Student: One phenylalanine in a helix of the target catches my eye, because both chains of the antibody reach it. The target is the arsenate reductase like protein from Spirochaeta thermophila, and the binder is an antibody Fv.
Target sequence: MVCIWRCEVNIIVYGTRKCRNTQKAIRFFKERRIPVQFFDLTERPFSPGEARKIAQALGNDVIDTESRLYRERLAFMEVSLEELLLEHPGALRTPVVREGTRITAGYVPEVWSSWFS
Starting design, heavy and light chains: VH: EVQLVQSGAEVKKPGASVKVSCKASGYTSVALEQYWVRQAPGQGLEWIGEINRHTLVTNFNEKFKSRATLTVDTSTSTAYLELSSLRSEDTAVYYCARNRGMGYWGQGTLVTVSS VL: DIQMTQSPSSLSASVGDRVTITCKASQNVGSDVAWFQQKPGKAPKGLIYSASNLYSGVPSRFSGSGSGTDFTLTISSLQPEDFATYYCQQYNNLPETFGQGTKVEIK

Backbone model:
Amino acid sequence: MVCIWRCEVNIIVYGTRKCRNTQKAIRFFKERRIPVQFFDLTERPFSPGEARKIAQALGNDVIDTESRLYRERLAFMEVSLEELLLEHPGALRTPVVREGTRITAGYVPEVWSSWFS
Amino acid sequence: EVQLVQSGAEVKKPGASVKVSCKASGYTSVALEQYWVRQAPGQGLEWIGEINRHTLVTNFNEKFKSRATLTVDTSTSTAYLELSSLRSEDTAVYYCARNRGMGYWGQGTLVTVSS
Amino acid sequence: DIQMTQSPSSLSASVGDRVTITCKASQNVGSDVAWFQQKPGKAPKGLIYSASNLYSGVPSRFSGSGSGTDFTLTISSLQPEDFATYYCQQYNNLPETFGQGTKVEIK
């Protein structure tokens, strides 16, 4: 049976090369032969549209409250969630992983596995 | 840029309860801590407690722990302090504040407890 | 509870004066100290967090220093709008506690 309208899985992993959980997420998809785009937040920030979408989907769950940047600075400041995403990726709970409208924060392989069942 | 707007002044009798509201206008901040502090007339500042607006974990000054309740309604961006079993020494201006280090304060709510 | 003791309790100063207010913690609080300004009938306003960091919009004539138990707020050149009561606060240990305040009055 040939599926002419086959749904293409389009995984985007947002994070940094130094983030261990981001590395693990990239490996998770590669080992399962799932195409993955890596978006390096040290090279390019989110667009405002991406930031808004991620903020709407994740809310406060995207905040890494244990990060040094958060504990030492952002916890004291008047910073919106959108500004966090655009300007302060060091306080994000990376990786942010997106497949269409489904978005996660952190390393959650059980959730990603469910996307392909 | 954050504006914290508190409910109006209240007059209560001893033994009653009061519920003070604190509404944040305009946006959601990533700084998740909300604080309550009071100041009796002519006196200094006294920390009542805190609530995390995401986890809802609370911590209280032991002095108030049995009588104070902190809640948050995220749909209205409003935090609440309820203080029960009021006494005359609870007469004070009650403030909400946000962010660690309490950088941003509401305008205060005078609660007067008299018979 | 950690006691925060401010010195002096009050002072009189003229516009242009350098003003120094100290705050001593009863035990080590690291750098977890904030400073506030309060004018009569108004809410406190945050000036400094983490002992030395100014909040946005706070004039550069304000500075803070110290760590451990000894902390200082300095106003390098007092302005007319700086006549107020100043409080220190520690947020290292619960309950958070405030100093008793220092009233800065016009001479």
Which phenylalanine is it, and what surrounds it?

Tutor: It is the target's Phe76, with each chain numbered sequentially from its first residue. Heavy Asn99 and Arg100 meet it from one chain, light Tyr49 and Tyr91 from the other. Nearby is the target's acidic Glu78. Elsewhere, heavy Val30 sits among the target's Ile63, Tyr70, Val79, Leu81 and Leu84, and heavy His54 hydrogen-bonds to the target's Asp61. The structures and the effects we discuss are all computed from modelled interfaces; none is measured.

Student: Trial 1 is light Tyr55Arg, in CDR-L2. The tyrosine only grazes the target's Phe76. Is the variant worth pursuing for binding?

Tutor: Yes, it is predicted to bind better, so it becomes the running best. Arg55's side chain now hydrogen-bonds to the backbone of Phe76. A long polar side chain probably suits this edge better than a tyrosine making little contact. Heavy Thr28 also gains a backbone hydrogen bond with the target's Leu81.

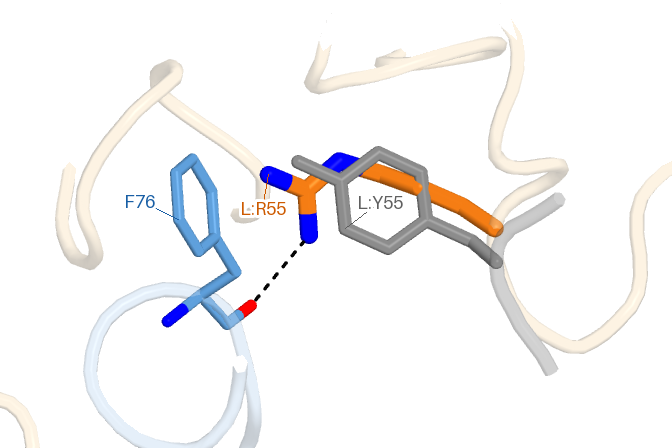
Close-up of light Tyr55Arg beside the target's Phe76, with the old side chain in gray, the new one in orange and the target in blue. The close-ups each come from a single predicted structure, whose polar contacts are dashed; a bond that most other predictions lack is treated as absent in the text.

Student: Trial 2 is heavy Asn99Phe, in CDR-H3. The asparagine lies against Phe76, and its side chain hydrogen-bonds to the backbone of the target's Met77. After this mutation, how well does the binder bind?

Tutor: Probably about as well as before, so the running best stays. Phe99 rests on the target's Phe76, Met77 and Glu78, but the hydrogen bond is gone and heavy Tyr104 loses its contact with Glu78. The added hydrophobic contact may simply offset those losses.

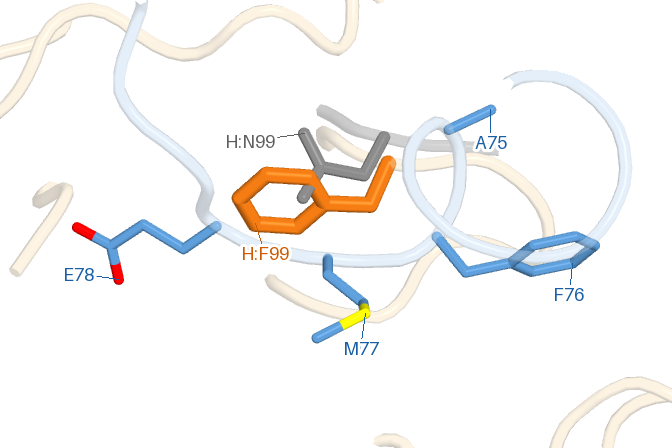
Close-up of heavy Asn99Phe near the target's Phe76, Met77 and Glu78.

Student: Trial 3 joins heavy Tyr27Gly/Ser29Thr/Gly101Thr with light Tyr91Glu. Heavy Tyr27 touches the target's Glu78 and Ser80, light Tyr91 covers Phe76, and heavy Ser29 and Gly101 make only marginal contacts. Does this reduce how well the binder is predicted to hold the target?

Tutor: Yes, the predicted hold is greatly reduced, and the mutations are dropped. Gly27 and Glu91 keep no steady contact with the target. Thr29 does gain a hydrogen bond to Glu78, Thr101 touches Phe76, and heavy Arg98 forms a salt bridge with Glu78. The likeliest reason is the loss of two aromatic side chains, though the four changes can't be separated.

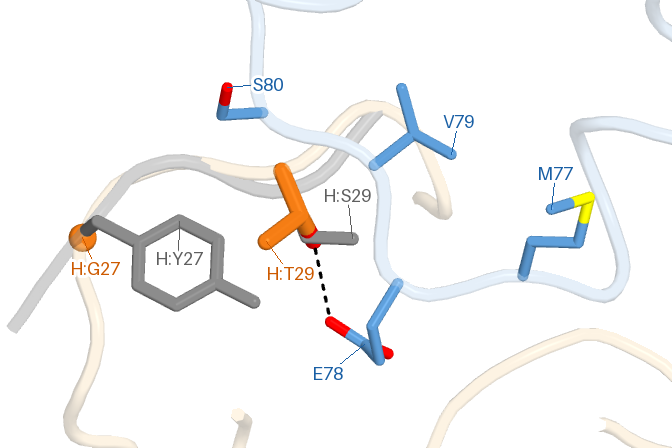
Close-up of heavy Tyr27Gly and Ser29Thr near the target's Glu78, Val79 and Ser80.

Student: Trial 4 combines heavy Thr28Trp/His54Tyr/Arg100Phe with light Ser50Ile. Thr28 pairs with Leu81 through its backbone, His54 bonds to Asp61, Arg100 lies on the target's Ala75 and Phe76, and light Ser50 just brushes Phe76. Real talk, is this bad news for predicted binding?

Tutor: Yes, predicted binding suffers badly, and the running best is unchanged. The model can't settle where this variant sits, so there are no reliable new contacts to read. Bulky Trp28 may be hard to fit, but nothing here isolates it.

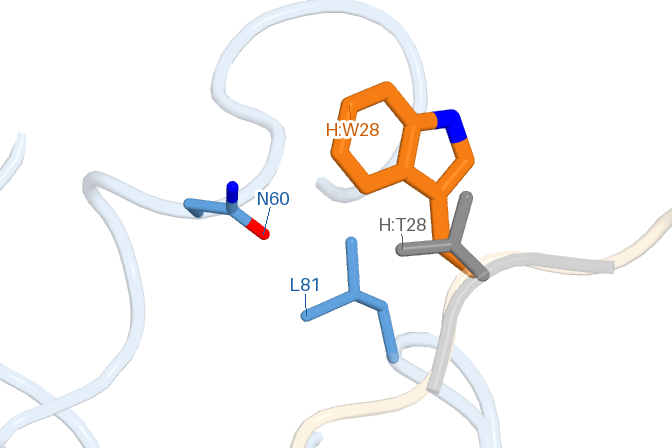
Close-up of heavy Thr28Trp near the target's Asn60 and Leu81.

Student: Trial 5 is heavy Arg100Lys alone. The arginine lies on the target's Ala75 and Phe76, with a backbone-to-backbone hydrogen bond to Ala75. Is the variant worth pursuing?

Tutor: Not for binding; it's predicted to be unchanged, and the arginine stays. Lys100 keeps all those contacts, while heavy Asn99 gains a hydrogen bond to Glu78. Both side chains are long and positively charged, which probably explains why the swap matters so little.

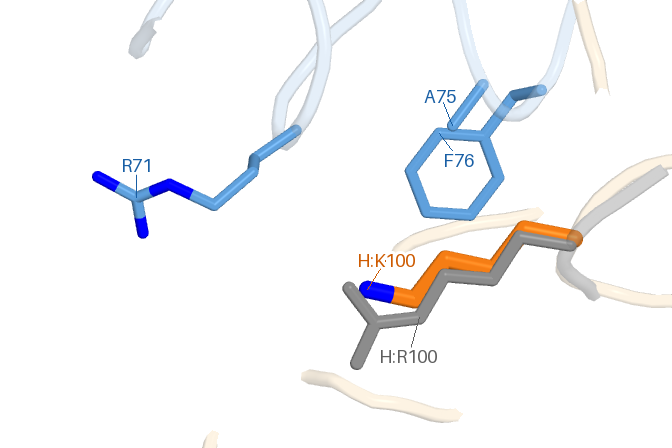
Close-up of heavy Arg100Lys near the target's Ala75 and Phe76.

Student: Trial 6 is heavy His54Tyr/Asn99Gly/Tyr104Arg with light Tyr49Trp. His54 touches the target's Asn60 and bonds to Asp61, Asn99 and light Tyr49 meet Phe76, and heavy Tyr104 lies against Glu78. After these mutations, how well does the binder bind?

Tutor: Probably better than before, so all four carry forward. Tyr54 keeps its hold on Asp61 and adds a hydrogen bond to the target's Arg93. Trp49 covers the target's Arg73 as well as Phe76, Arg104 still touches Glu78, and Gly99 does very little. The larger aromatic at light 49 may help, but the gain belongs to the group.

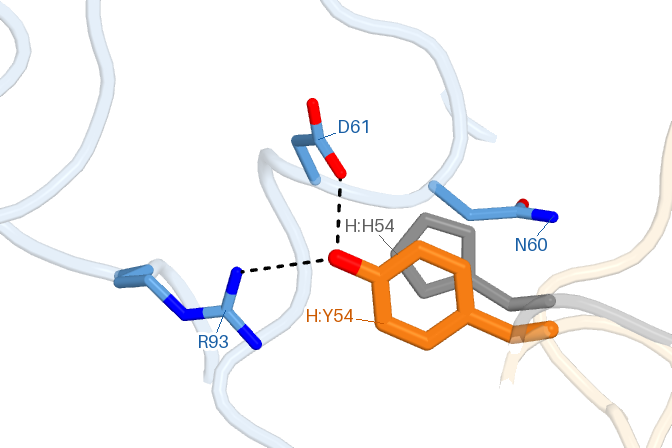
Close-up of heavy His54Tyr near the target's Asn60, Asp61 and Arg93.

Student: Trial 7 is heavy Tyr27Phe/Thr28Asn/Arg104Leu with light Val33Leu. In the running best, Tyr27 touches Ser80, Thr28 pairs with Leu81 through its backbone, Arg104 lies on Glu78, and light Val33 has no steady contact. Does this reduce the predicted hold?

Tutor: No, the hold is predicted to become firmer, and this is the new running best. Phe27 now reaches Glu78, Val79 and Ser80. Asn28 preserves the backbone bond, Leu104 still touches Glu78, and Leu33 remains clear of the target. Phe27's broader contact is a plausible contributor, but no variant isolates it.

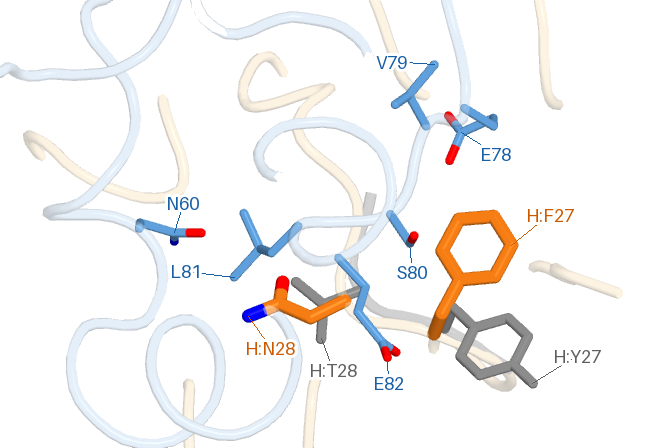
Close-up of heavy Tyr27Phe and Thr28Asn near the target's Glu78, Val79, Ser80 and Leu81.

Student: Trial 8 is heavy Phe27Val/Val30Glu/Leu32Arg/Gly101Glu. Phe27 has the contacts you just described, Val30 sits among Ile63, Tyr70, Leu74, Val79 and Leu84, Leu32 touches Asn60 and Ile63, and Gly101 scarcely meets Phe76. Real talk, is it bad news?

Tutor: Yes, predicted binding suffers severely, and none of it is kept. No dependable placement emerges. Putting a charge at position 30, among mostly hydrophobic target residues, is a likely problem, though three other changes came with it.

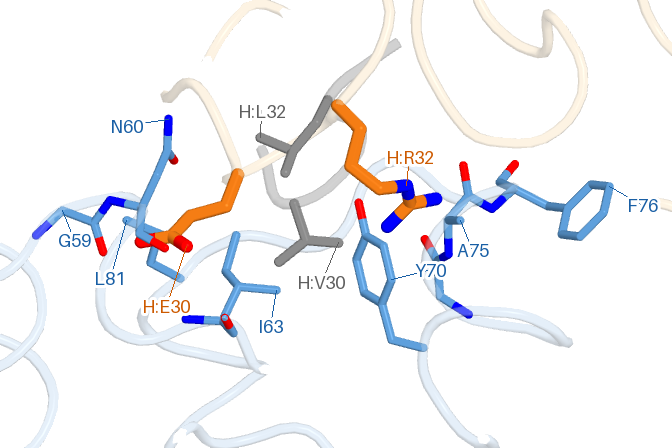
Close-up of heavy Val30Glu and Leu32Arg, laid onto the earlier design's pose, near the target's Asn60, Ile63, Tyr70 and Leu74.

Student: Trial 9 is heavy Ala31Tyr/Tyr54Arg/Arg100Met with light Tyr91Glu. Ala31 lightly touches several target residues, including Ala75 and Met77. Tyr54 bonds to Asp61, Arg100 pairs with Ala75, and light Tyr91 lies on Phe76. Is the variant worth pursuing?

Tutor: No, it is predicted to bind far worse, so the running best holds. The modelled position is too uncertain to give new contacts. Glu91 would place a charge where an aromatic side chain had met Phe76, which may contribute, but the blame can't be divided.

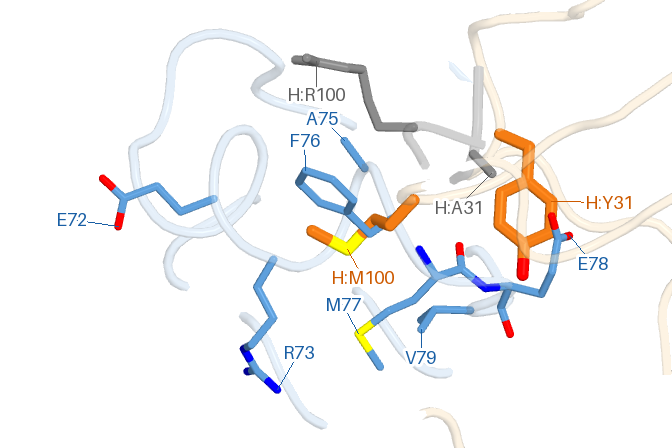
Close-up of heavy Ala31Tyr and Arg100Met, laid onto the earlier design's pose, near the target's Ala75, Phe76, Met77 and Glu78.

Student: Trial 10 is heavy Phe27Trp/Ser29Ile/Gly101Ser/Leu104Ala. Phe27 spans Glu78 to Ser80, Ser29 hydrogen-bonds to Glu78, Gly101 is marginal, and Leu104 touches Glu78. How well does this one bind?

Tutor: Probably less well than before, so it isn't adopted. Trp27 touches only Ser80. Ile29 lies against Glu78 and Val79 but cannot replace the serine's side-chain hydrogen bond. Ser101 gains contact with Phe76, and Ala104 still meets Glu78. Losing polar contact with Glu78 may be part of the cost.

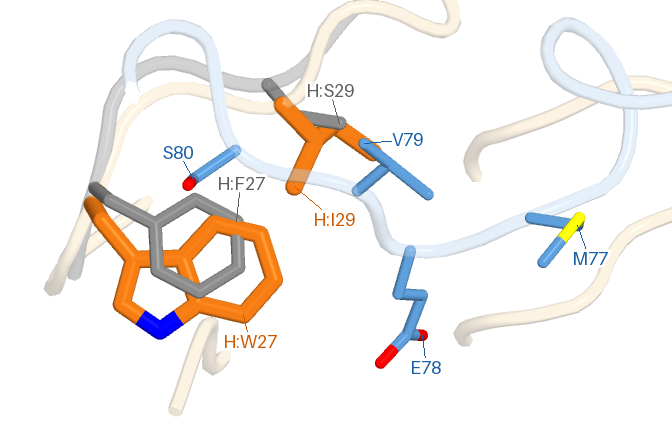
Close-up of heavy Phe27Trp and Ser29Ile near the target's Glu78, Val79 and Ser80.

Student: Trial 11 is heavy Gly101Phe alone. The glycine makes only slight contact with Phe76. Does the mutation reduce the predicted hold?

Tutor: Yes, greatly, and here a single mutation is responsible. The glycine stays. The model no longer finds a trustworthy placement, so new contacts can't be described. The likely reason is size: a glycine's place may have no room for a large ring.

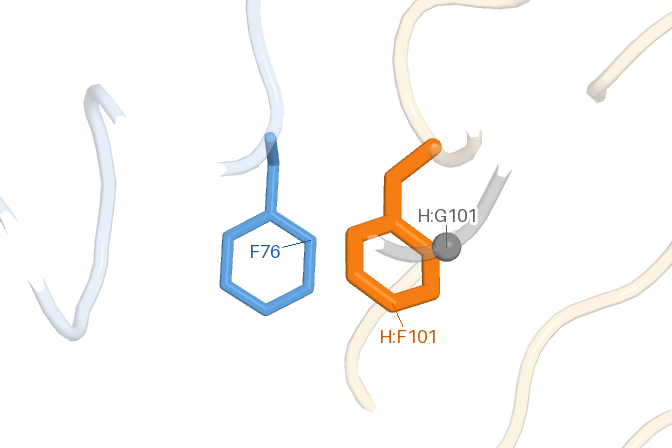
Close-up of heavy Gly101Phe, laid onto the earlier design's pose, near the target's Phe76.

Student: Trial 12 is heavy Phe27Asn/Asn28Asp/Ala31Gln/Tyr54Phe. Phe27 covers Glu78, Val79 and Ser80, Asn28 pairs with Leu81, Ala31 makes light contacts, and Tyr54 bonds to Asp61. Real talk, is it bad news for predicted binding?

Tutor: Yes, very bad news, and the running best stands. Asn27 loses steady contact, Asp28 loses the backbone bond, and Phe54 still touches Asp61 but can't hydrogen-bond through its side chain. Heavy Arg98 also loses its salt bridge with Glu78. Gln31's new side-chain bonds to the backbones of Phe76 and Met77 apparently don't make up for all that.

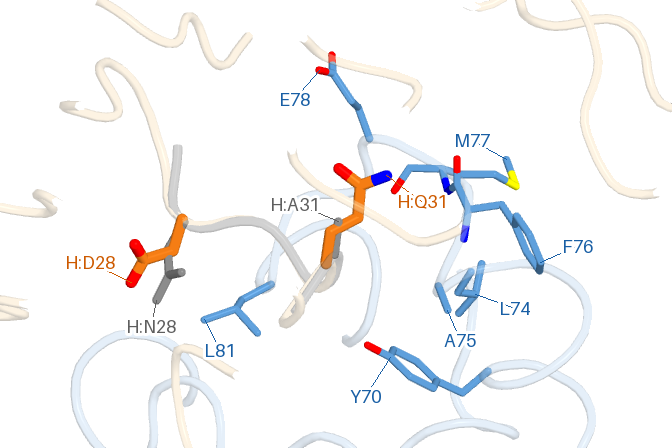
Close-up of heavy Asn28Asp and Ala31Gln near the target's Phe76, Met77, Glu78 and Leu81.

Student: Trial 13 is heavy Gly101Lys/Leu104Val with light Trp49Asp/Ser50Arg. Trp49 lies on Phe76, Leu104 touches Glu78, and Gly101 and Ser50 are marginal. Is the variant worth pursuing?

Tutor: No, it's predicted to bind far worse, and nothing carries over. Its placement is unreliable. Asp49 swaps a large aromatic for a small charged side chain facing Phe76, and Lys101 adds bulk at the glycine; either could hurt.

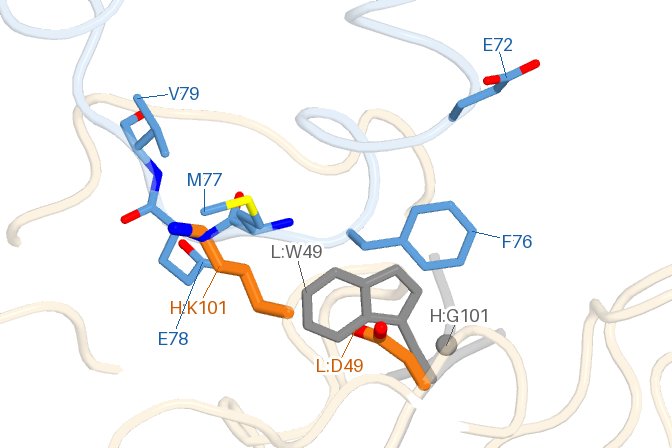
Close-up of heavy Gly101Lys and light Trp49Asp, laid onto the earlier design's pose, near the target's Phe76, Met77 and Glu78.

Student: Trial 14 is heavy Val30Thr/Leu32Ile with light Ser50Thr/Tyr91Ser. Val30 has its hydrophobic surroundings, Leu32 meets Asn60 and Ile63, Tyr91 lies on Phe76, and Ser50 does little. After these mutations, how well does the binder bind?

Tutor: Probably much less well than before, so the running best remains. These look like mild substitutions, yet the model finds no secure position. Thr30 is more polar than valine and Ser91 lacks an aromatic ring, but the contacts don't settle which matters.

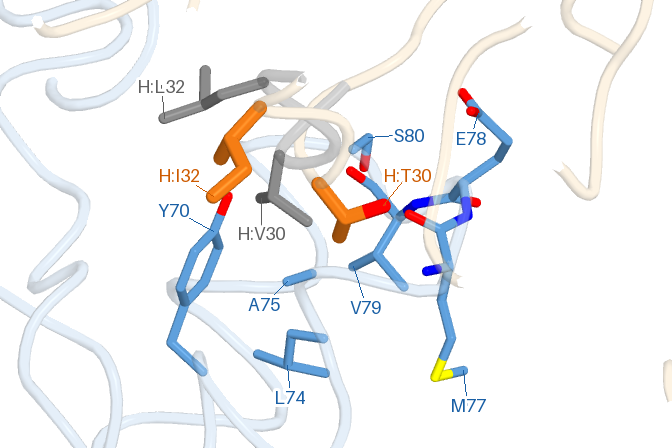
Close-up of heavy Val30Thr and Leu32Ile, laid onto the earlier design's pose, near the target's Tyr70, Leu74, Ala75 and Val79.

Student: Trial 15 is heavy Val30Ile/Leu32Glu/Arg98Lys with light Arg55Lys. Val30 and Leu32 are as before, Arg98 forms a salt bridge with Glu78, and light Arg55 bonds to Phe76's backbone. Does this reduce the predicted hold?

Tutor: Yes, the hold is predicted to be much weaker, and the set is rejected. The binder shifts on the target, and all four new residues lack steady contact. Glu32 puts a charge where leucine had met Ile63, a possible trigger, but the data can't single it out.

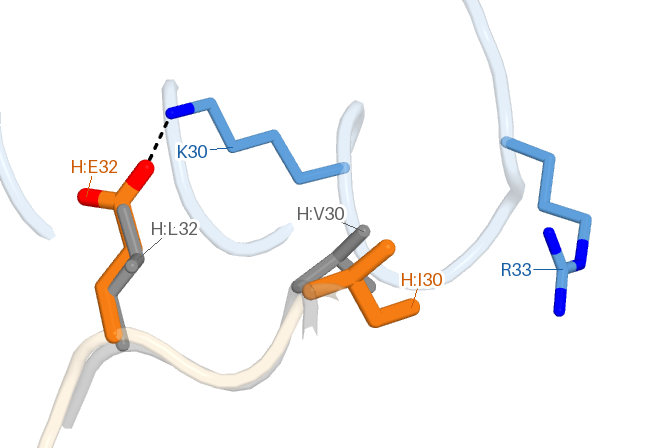
Close-up of heavy Val30Ile and Leu32Glu, with the old binder laid onto the new pose, near the target's Lys30 and Arg33.

Student: Trial 16 is heavy Phe27Lys/Tyr54Gly/Arg100Ile with light Tyr91Gln. The old residues meet Glu78 through Ser80, Asn60 and Asp61, Ala75 and Phe76, and Phe76 again. Real talk, is it bad news?

Tutor: Yes, predicted binding drops sharply, and the running best is untouched. No clear placement is found. Three aromatic side chains disappear at once, which probably costs contact, even though Lys27 could in principle attract Glu78.

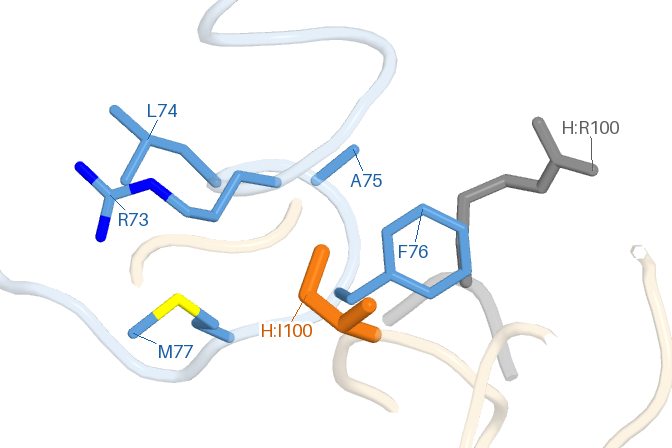
Close-up of heavy Arg100Ile, laid onto the earlier design's pose, near the target's Ala75, Phe76 and Met77.

Student: Trial 17 is heavy Tyr54His alone, restoring the starting residue. The tyrosine touches Asn60 and bonds to Asp61. Is it worth pursuing?

Tutor: Not for binding; it's predicted to be unchanged, so Tyr54 stays. His54 makes the same contacts, and heavy Asn28 gains a hydrogen bond to Asn60. Both side chains are aromatic and can hydrogen-bond, which likely makes them interchangeable here.

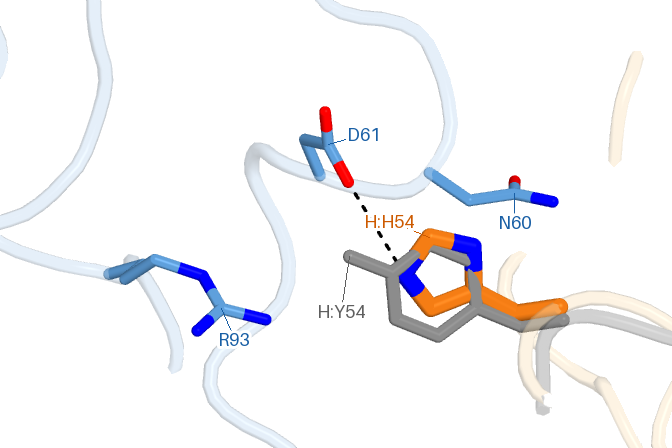
Close-up of heavy Tyr54His near the target's Asn60, Asp61 and Arg93.

Student: Trial 18 is heavy Asn28Asp/Tyr54Met/Arg100Leu/Gly101Tyr. Asn28 pairs with Leu81, Tyr54 bonds to Asp61, Arg100 lies on Ala75 and Phe76, and Gly101 is marginal. How well does it bind?

Tutor: Probably far less well than before, so it is set aside. The placement is again unresolved. Tyr101 is a strong suspect, since a phenylalanine there was damaging by itself.

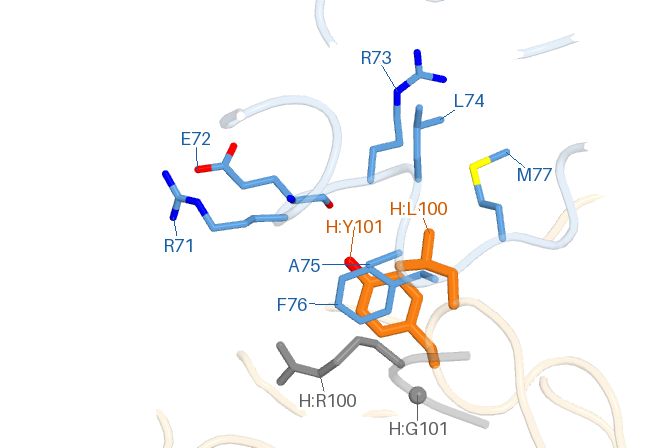
Close-up of heavy Arg100Leu and Gly101Tyr, laid onto the earlier design's pose, near the target's Ala75, Phe76 and Met77.

Student: So which design finishes as the overall best?

Tutor: The one from trial 7, predicted to bind far better than the start. It carries heavy Tyr27Phe/Thr28Asn/His54Tyr/Asn99Gly/Tyr104Leu and light Val33Leu/Tyr49Trp/Tyr55Arg.
Final design, heavy and light chains: VH: EVQLVQSGAEVKKPGASVKVSCKASGFNSVALEQYWVRQAPGQGLEWIGEINRYTLVTNFNEKFKSRATLTVDTSTSTAYLELSSLRSEDTAVYYCARGRGMGLWGQGTLVTVSS VL: DIQMTQSPSSLSASVGDRVTITCKASQNVGSDLAWFQQKPGKAPKGLIWSASNLRSGVPSRFSGSGSGTDFTLTISSLQPEDFATYYCQQYNNLPETFGQGTKVEIK

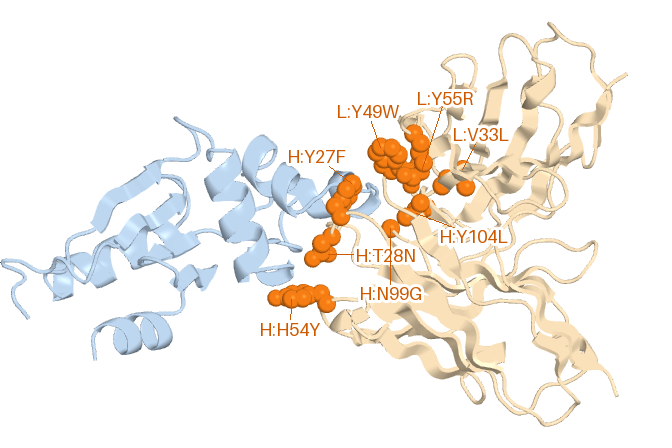
The whole final complex, with the target in pale blue, the binder in pale orange and the side chains that differ from the start as orange spheres.

Student: What does this target want from a binder?

Tutor: Around Phe76, the predictions favor aromatic side chains at light 49 and 91, and an arginine at light 55, whose benefit was seen on its own. Heavy 100 accepts arginine or lysine; the hydrophobic replacements appeared only in failing groups. Heavy 101 should stay glycine: phenylalanine alone was very damaging, and every other substitution there came in a losing set.

Near Glu78, phenylalanine at heavy 27 and arginine at heavy 98 look favorable, though neither was isolated. Heavy 30 seems to want valine among its hydrophobic neighbors, and heavy 32 leucine, again judged only from grouped mutations. At heavy 54, tyrosine or histidine serves Asp61 equally well. Heavy 99 is tolerant, with phenylalanine matching asparagine and glycine present in the best design.

What to avoid, as far as the predictions go, is bulk at heavy 101, charge at heavy 30 or 32, and loss of the aromatic side chains facing Phe76. Only the first of those rests on a mutation tested alone, and whether any of these designs really binds is still unknown.